A nanobody against an HPt domain from Bdellovibrionota

The surface this nanobody covered was a mostly helical patch on an HPt domain-containing protein from Bdellovibrionota, with hydrophobic side chains beside a run of polar and charged ones. All structures and changes in binding described here were computed, and none was checked by measurement.

The target sequence: MLILIFTRSTPISSLKNIPEELLPLIPGYLENRSKELLELRSLVSSNDLEGIKKIGHKLAGNAGSYGLPELGAIGAKLEESVIMDNINSLLNEYESLLKNYQEDISKL

The starting nanobody: QVQLQESGGGLVQAGGSLRLSCVASGRISPNGNWVWFRQAPGKERKFVAAILGTTLIYAESVKGRFTISRDNAKNTVHLQMNSLKPEDTAVYYCHSFDVPELKEYWGKGTQVTVSS

Computed backbone of the complex, before any changes:
Amino acid sequence: MLILIFTRSTPISSLKNIPEELLPLIPGYLENRSKELLELRSLVSSNDLEGIKKIGHKLAGNAGSYGLPELGAIGAKLEESVIMDNINSLLNEYESLLKNYQEDISKL
Amino acid sequence: QVQLQESGGGLVQAGGSLRLSCVASGRISPNGNWVWFRQAPGKERKFVAAILGTTLIYAESVKGRFTISRDNAKNTVHLQMNSLKPEDTAVYYCHSFDVPELKEYWGKGTQVTVSS
């Protein structure tokens, strides 16, 4: 199905904005993002909107430096979000992005 | 909580040299990663140089001119910048992250201005 082909991420597509010189640093950066996702889920459980906004703000400001603008966009949405169902949806998207990035890195 | 502070920026003529330092207020793992980024006026923040464990990594635009080094005893990373050009003008930012313990710190930046 053509839609399935266009939605499938390729190693080059998901990594296209990462400067080649920076690729060796990406596995460690992503591992810290995975631990950050666990922290975000804990903040959701405790209804800590301020904590979520702080992490969102830092993610929005810094992920682009590592060539991961889609992750930065999730950070910006987390910073603006006040409804826990919307935040949970963003965290699921965050998790999916991380899995795609980590899979693509492993193929290099 | 560990904080990073950059120093050593300033105004220098083209062809000159500067040495930047980034000092952590507490202990950083000896195997921790250190990264320099820079942001020129009106531009996105760009990678400059990094230490990944014992591996040194440089952006192509600075290879041969810049040298990154680490002093673990002083919790410090340095960026020696030689043969400076006006296009090296930027705010330089230090980043440190340590994978095993989710430790990640950013510096506030130091201005480097290279006049022609």

Residues are numbered sequentially along each chain, not by an antibody scheme. At the start, the binder's Asn33, Val35, Leu52 and Phe97 gathered around target Leu25, while its Phe37, His95, Phe97 and Trp106 met target Tyr66. Its CDR3 loop also ran along the target from Gly28 to Lys35, with binder Glu104 forming a salt bridge to target Arg33. Substitutions were always in the binder, and each variant was built on and compared with the best design so far, the current lead.

With Ala50→Leu and Leu102→Phe, the binder was predicted to hold the target more firmly. In CDR2, Ala50 had only grazed target Leu25, whereas leucine rested against it. In CDR3, Phe102 kept the contacts with target Asn32 and Lys35 and also reached Glu36. Both larger side chains plausibly buried more surface, though neither was isolated here. The pair became the current lead.

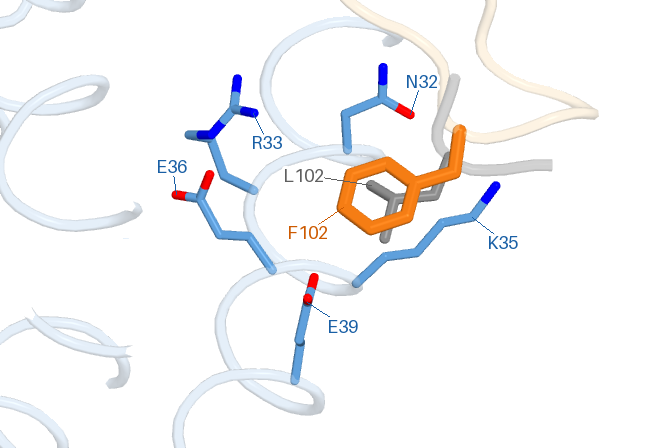
Leu102→Phe beside target Asn32, Arg33, Lys35, Glu36 and Glu39, with the old side chain gray, the new one orange and the target's residues blue. Only one of the repeated predictions is pictured each time, with dashes for its possible hydrogen bonds; the discussion ignores those that don't recur across predictions.

With Ala59→Pro introduced, the predicted affinity fell. This CDR2 residue lost its faint contact with target Glu21, and binder Leu50 shifted from target Leu25 to Glu21. Proline restricts the backbone, which may have displaced its neighbours.

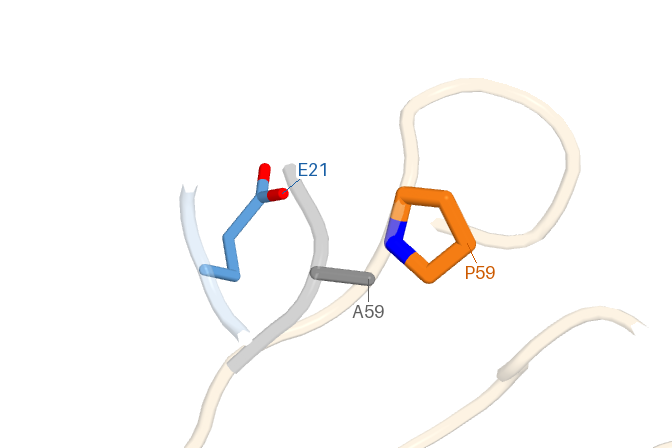
Ala59→Pro with target Glu21.

With Leu50→Met and Leu52→Trp in CDR2, the computed affinity dropped. Trp52 met target Pro24 and Leu25 as leucine had, but Met50 only brushed Glu21 and Leu25. The looser fit around Leu25 may have been the cost, from either substitution.

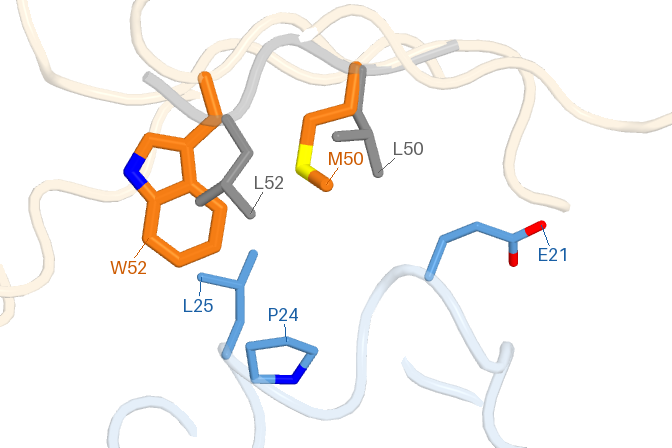
Leu52→Trp and Leu50→Met near target Glu21, Pro24 and Leu25, with the old binder laid onto the new pose.

With Leu52→Tyr, Asp98→Phe and Pro100→Thr, the modelled binder held the target less firmly. Tyr52 kept the contacts with target Pro24 and Leu25. In CDR3, however, position 98 lost its backbone hydrogen bond to target Asn32, position 100 lost its light touch on Lys35, and Val99 between them lost its backbone bond to Lys35. The loop seems to have loosened.

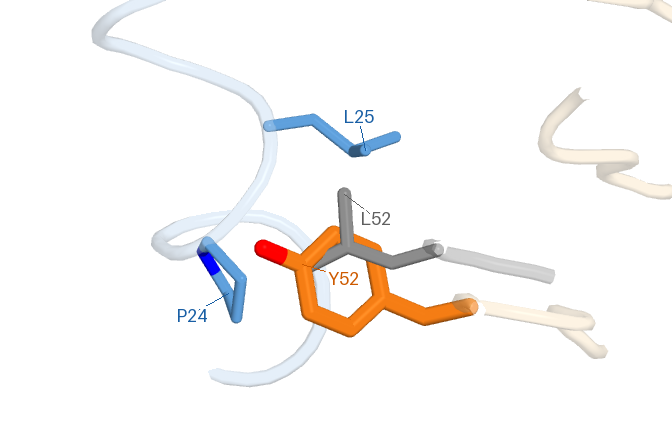
Leu52→Tyr with target Pro24 and Leu25.

With Lys103→His introduced, the predicted affinity declined. Both side chains at this CDR3 position merely skimmed target Asn32, so the effect was probably indirect. Elsewhere, binder Asn33 left target Leu25 and binder Phe97 left target Gly28, which Phe102 now touched.

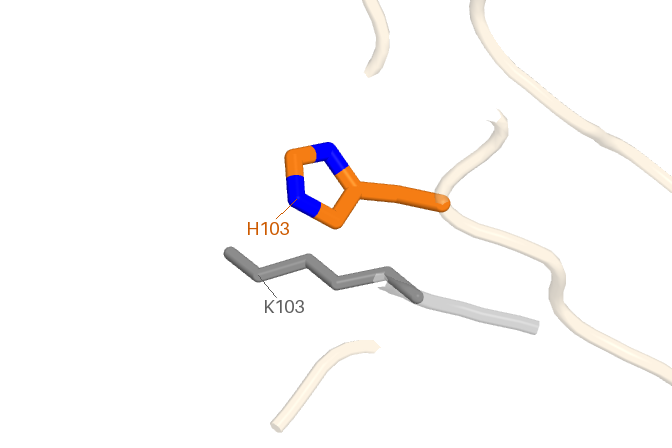
Lys103→His, with no target residue close enough to draw.

With Leu56→Thr, the computed affinity rose. Neither residue at this CDR2 position touched the target consistently, so the contacts did not explain the gain. Thr56 was carried forward in the current lead.

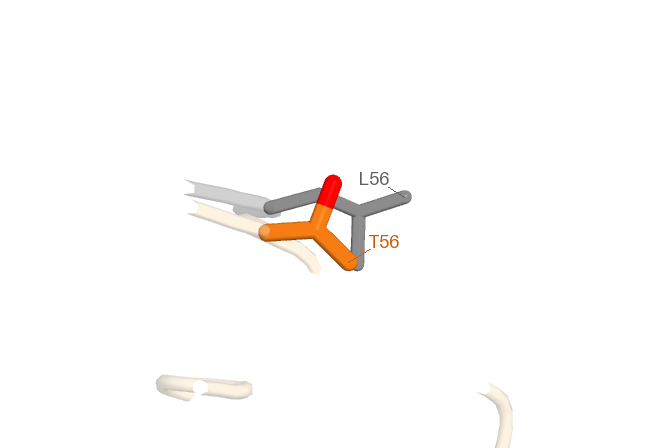
Leu56→Thr, with no target residue near enough to show.

With Phe102→Gly, the binder was expected to hold the target less firmly. The ring had lain against target Asn32, Lys35 and Glu36, while glycine scarcely reached the first two. This lone substitution suggested that bulk here was useful: even charged side chains have methylene groups that a ring can cover.

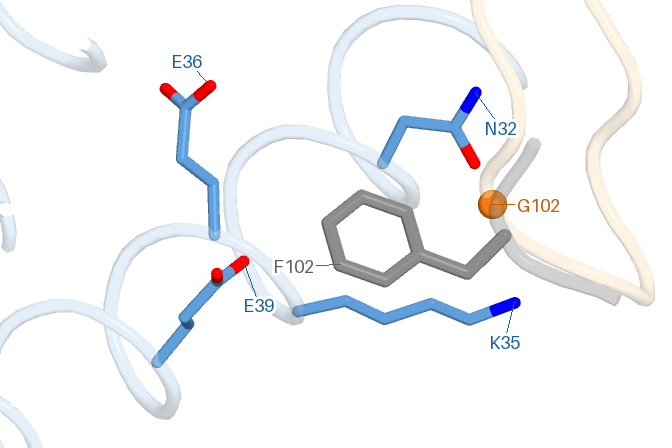
Phe102→Gly with target Asn32, Lys35, Glu36 and Glu39.

With Leu52→Gln introduced, the predicted affinity held about steady. Glutamine stayed against target Leu25 and exchanged the packing on Pro24 for a hydrogen bond to its backbone, apparently an even trade. The current lead kept leucine.

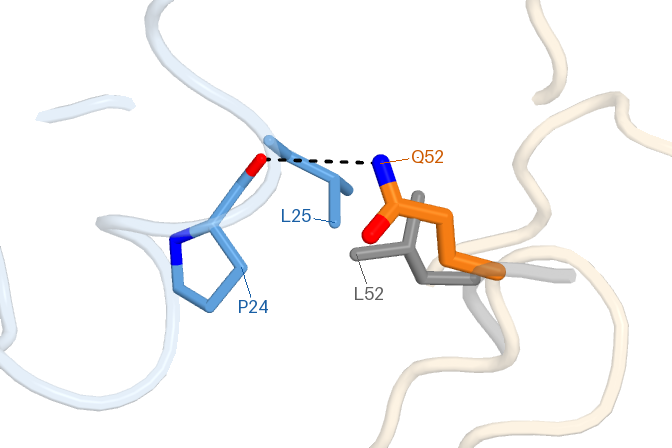
Leu52→Gln with target Pro24 and Leu25.

With Phe97→Ser, Phe102→Leu and Glu104→Leu, the computed affinity fell sharply, and the binder could not be placed reliably on the target. These CDR3 substitutions removed the ring that had covered target Leu25, Gly28 and Tyr29, shrank the side chain at 102, and took away the charge paired with target Arg33. Leu102 had been tolerated at the start, which cast more suspicion on the other two.

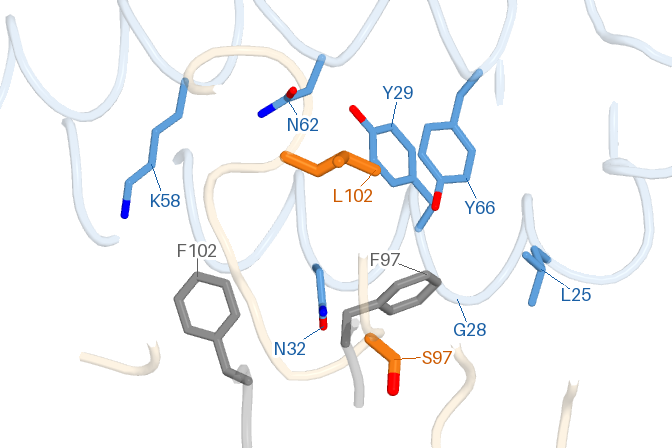
Phe97→Ser and Phe102→Leu near target Leu25, Gly28, Tyr29, Asn32, Lys58, Asn62 and Tyr66, with the variant laid onto the earlier design's pose.

With Ile57→His, Asp98→Gln and Val99→Tyr, the modelled binder held the target far less firmly. His57 still met target Glu21, but Gln98 lost the backbone bond to Asn32. Tyr99 abandoned valine's place by target Gly28, Glu31 and Lys35 and lay against Leu25, which binder Leu50 and Leu52 no longer covered. Tyrosine may have been too large for the original spot.

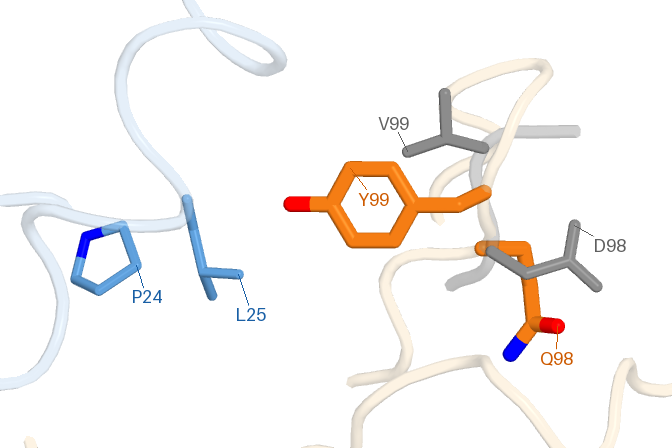
Val99→Tyr and Asp98→Gln near target Pro24 and Leu25, with the old binder laid onto the new pose.

With Val99→Gly introduced, the predicted affinity fell. The contacts with target Gly28 and Glu31 disappeared, as did the backbone bonds from position 99 to Lys35 and from Asp98 to Asn32. Glycine can make such bonds, so its flexibility and missing side chain probably left the loop poorly seated.

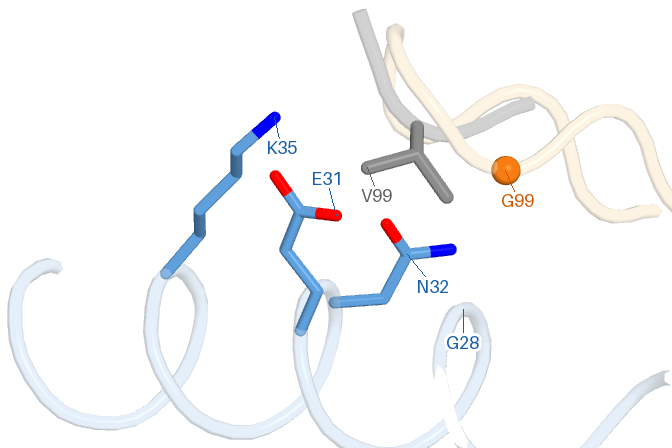
Val99→Gly with target Gly28, Glu31, Asn32 and Lys35.

With Val99→Ser and Phe102→Gly, the computed affinity went down. Serine preserved the contact with target Gly28 and the backbone bond to Lys35, though it missed Glu31. Gly102 again hardly reached the target. Since that substitution had been unfavourable alone, the loss could not be pinned on serine.

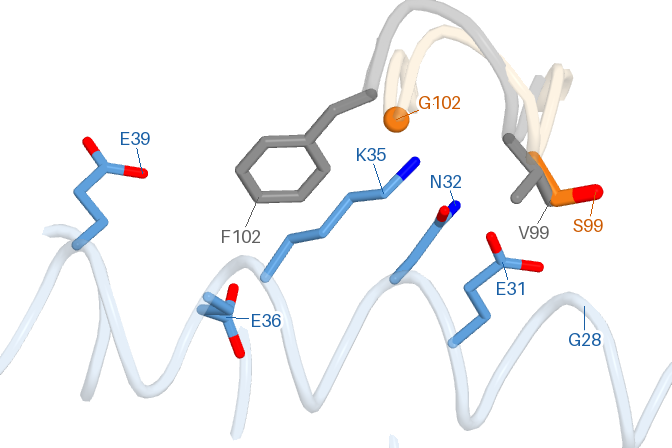
Val99→Ser and Phe102→Gly with target Gly28, Glu31, Asn32, Lys35, Glu36 and Glu39.

With Leu52→Pro, Asp98→Phe and Val99→Ile, the binder was predicted to hold the target much less firmly. None of the new residues kept a steady contact. Position 52 let go of target Pro24 and Leu25, and positions 98 and 99 released the stretch from Gly28 to Lys35. Both loops appeared disturbed, and no single substitution could be blamed.

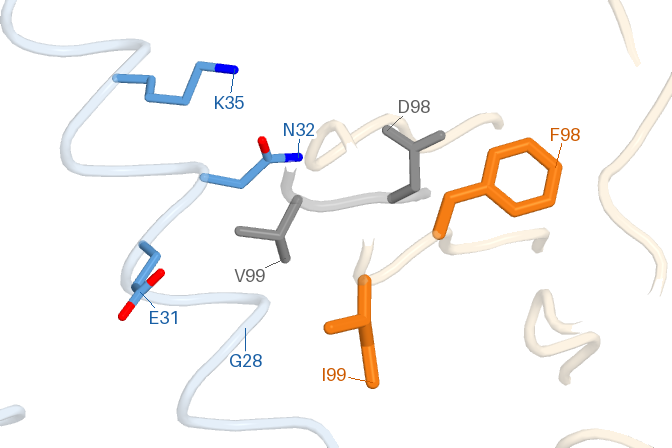
Val99→Ile and Asp98→Phe with target Gly28, Glu31, Asn32 and Lys35.

With Asn33→Asp in CDR1 and Phe97→His introduced, the predicted affinity fell steeply, and no dependable binding pose emerged. Both original residues had touched target Leu25. A charge and a more polar ring would probably be costly to bury against that greasy side chain.

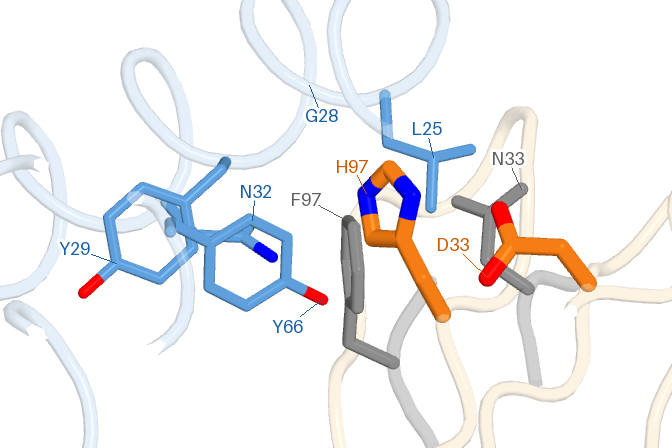
Phe97→His and Asn33→Asp with target Leu25, Gly28, Tyr29, Asn32 and Tyr66.

With Phe102→Tyr and Glu104→Asn, the computed affinity dropped a long way, and the binder's position was again uncertain. Tyrosine added a hydroxyl to the ring that had covered target Asn32, Lys35 and Glu36. Asparagine removed a possible repulsion from Glu36, but also the salt bridge to Arg33. As with Leu104, the missing charge was a plausible cause, though not an isolated one.

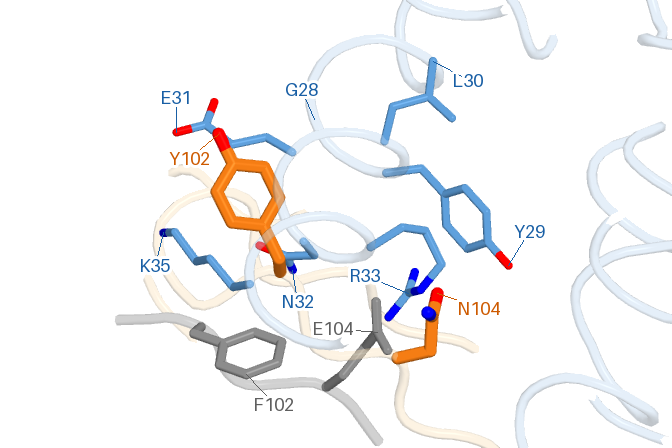
Phe102→Tyr and Glu104→Asn near target Gly28, Tyr29, Leu30, Glu31, Asn32, Arg33 and Lys35, with the variant laid onto the earlier design's pose.

With Thr55→Arg, Ile57→Tyr and Val99→Ser, the modelled binder held the target more firmly. In CDR2, position 55 remained out of steady contact, and Tyr57 lay against target Glu21 as isoleucine had. Ser99 retained all of valine's contacts, suggesting that a small polar side chain fitted there. Binder Pro100 gained a backbone bond to target Lys35 and Phe47 reached target Pro19, although Asp98 lost its bond to Asn32. The credit could not be divided, and all three substitutions entered the current lead.

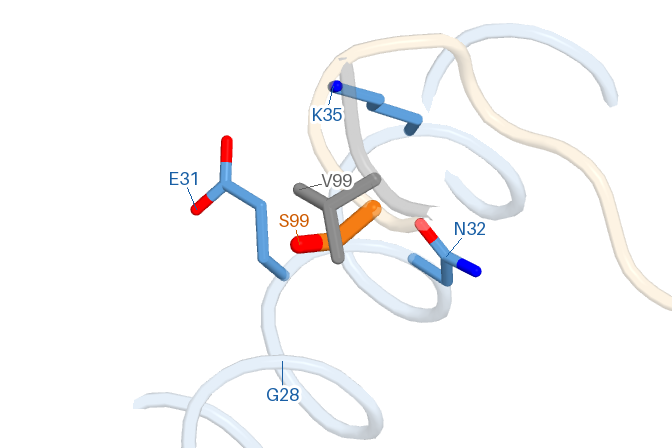
Val99→Ser with target Gly28, Glu31, Asn32 and Lys35.

With Tyr57→Phe, Tyr58→Thr and Phe97→Tyr introduced, the predicted affinity fell greatly. The two CDR2 positions met target Glu21 much as before. Tyr97, however, hydrogen-bonded to the backbone of target Gly28 and gave up Leu25, Tyr29 and Tyr66, while binder Leu50 and Leu52 also left Leu25. The hydroxyl may have drawn the ring out of its hydrophobic seat.

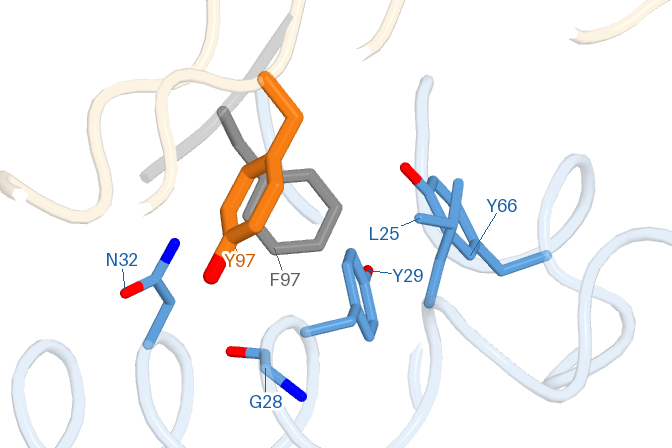
Phe97→Tyr with target Leu25, Gly28, Tyr29, Asn32 and Tyr66.

With His95→Tyr, Phe97→Met and Glu104→Asp, the computed affinity decreased. Tyr95 kept the hydrogen bond to target Tyr66, and Asp104 kept the salt bridge to Arg33. Met97 covered target Leu25, Gly28 and Tyr29 but missed Tyr66. Binder Leu50 and Leu52 slipped off Leu25, and framework Arg45 lost its hydrogen bond to target Asn62. Preserving the general chemistry seemed to soften the loss without reproducing the fit.

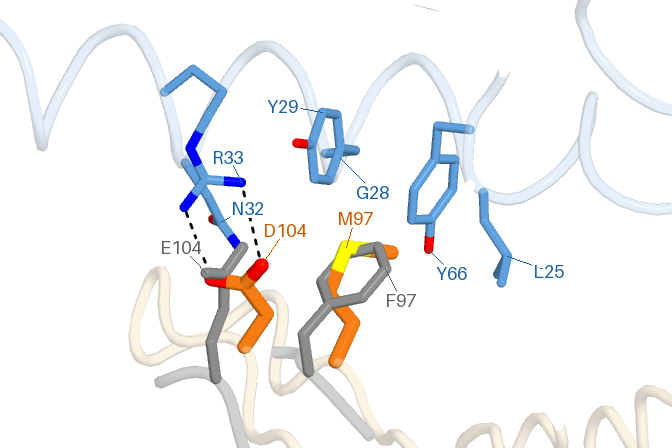
Phe97→Met and Glu104→Asp with target Leu25, Gly28, Tyr29, Asn32, Arg33 and Tyr66.

With Lys103→Thr, the binder was predicted to hold the target far less firmly. Position 103 still only grazed target Asn32, so its own contacts did not explain the drop. Binder Leu52, Phe97 and Ser99 lost touch with target Leu25, Tyr66 and Gly28, respectively. Together with the histidine result, this suggested that lysine helped support the loop's shape.

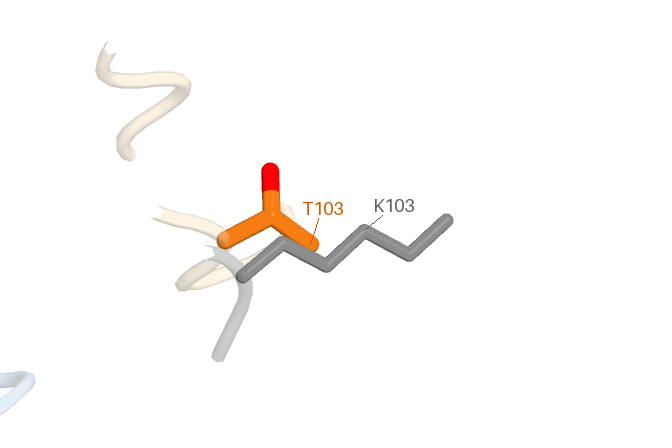
Lys103→Thr, with no target residue close enough to draw.

The best design overall therefore carried Ala50→Leu, Thr55→Arg, Leu56→Thr, Ile57→Tyr, Val99→Ser and Leu102→Phe. It was predicted to bind far better than the starting nanobody, with a confidently modelled interface.

Its sequence: QVQLQESGGGLVQAGGSLRLSCVASGRISPNGNWVWFRQAPGKERKFVALILGTRTYYAESVKGRFTISRDNAKNTVHLQMNSLKPEDTAVYYCHSFDSPEFKEYWGKGTQVTVSS

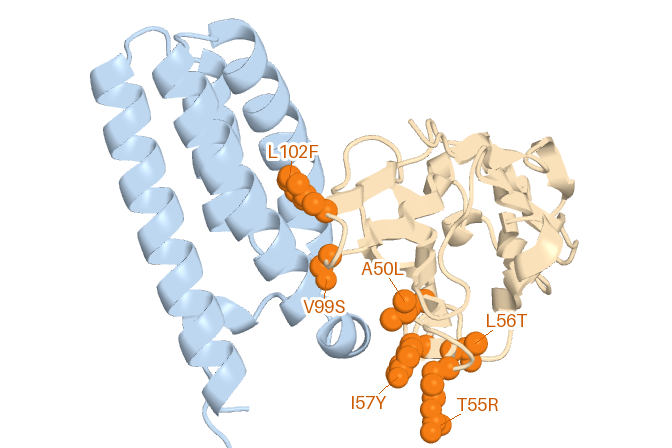
The whole final complex, with the target pale blue, the binder pale orange and the side chains that differ from the start as orange spheres.

For this target, the predictions favoured close, largely hydrophobic cover over Leu25 and Tyr66. Binder Phe97 spanned both, aided by Asn33, Leu50 and Leu52 at Leu25, and by Phe37, Trp106 and the hydrogen-bonding His95 at Tyr66. Position 52 also accepted glutamine. Binder Phe47 and Tyr57 covered the edge around target Glu21. Along the polar stretch, the predictions favoured a small side chain at binder position 99, serine or valine, with backbone bonding to target Lys35, a phenylalanine at 102, and an acid at 104 facing target Arg33.

They argued against glycine at 99 or 102, proline at 59, and replacing Lys103 despite its scant contact. Polar replacements at 97, larger residues at 99, replacing Asp98 and removing the charge at 104 also looked best avoided, though each was seen only alongside other substitutions.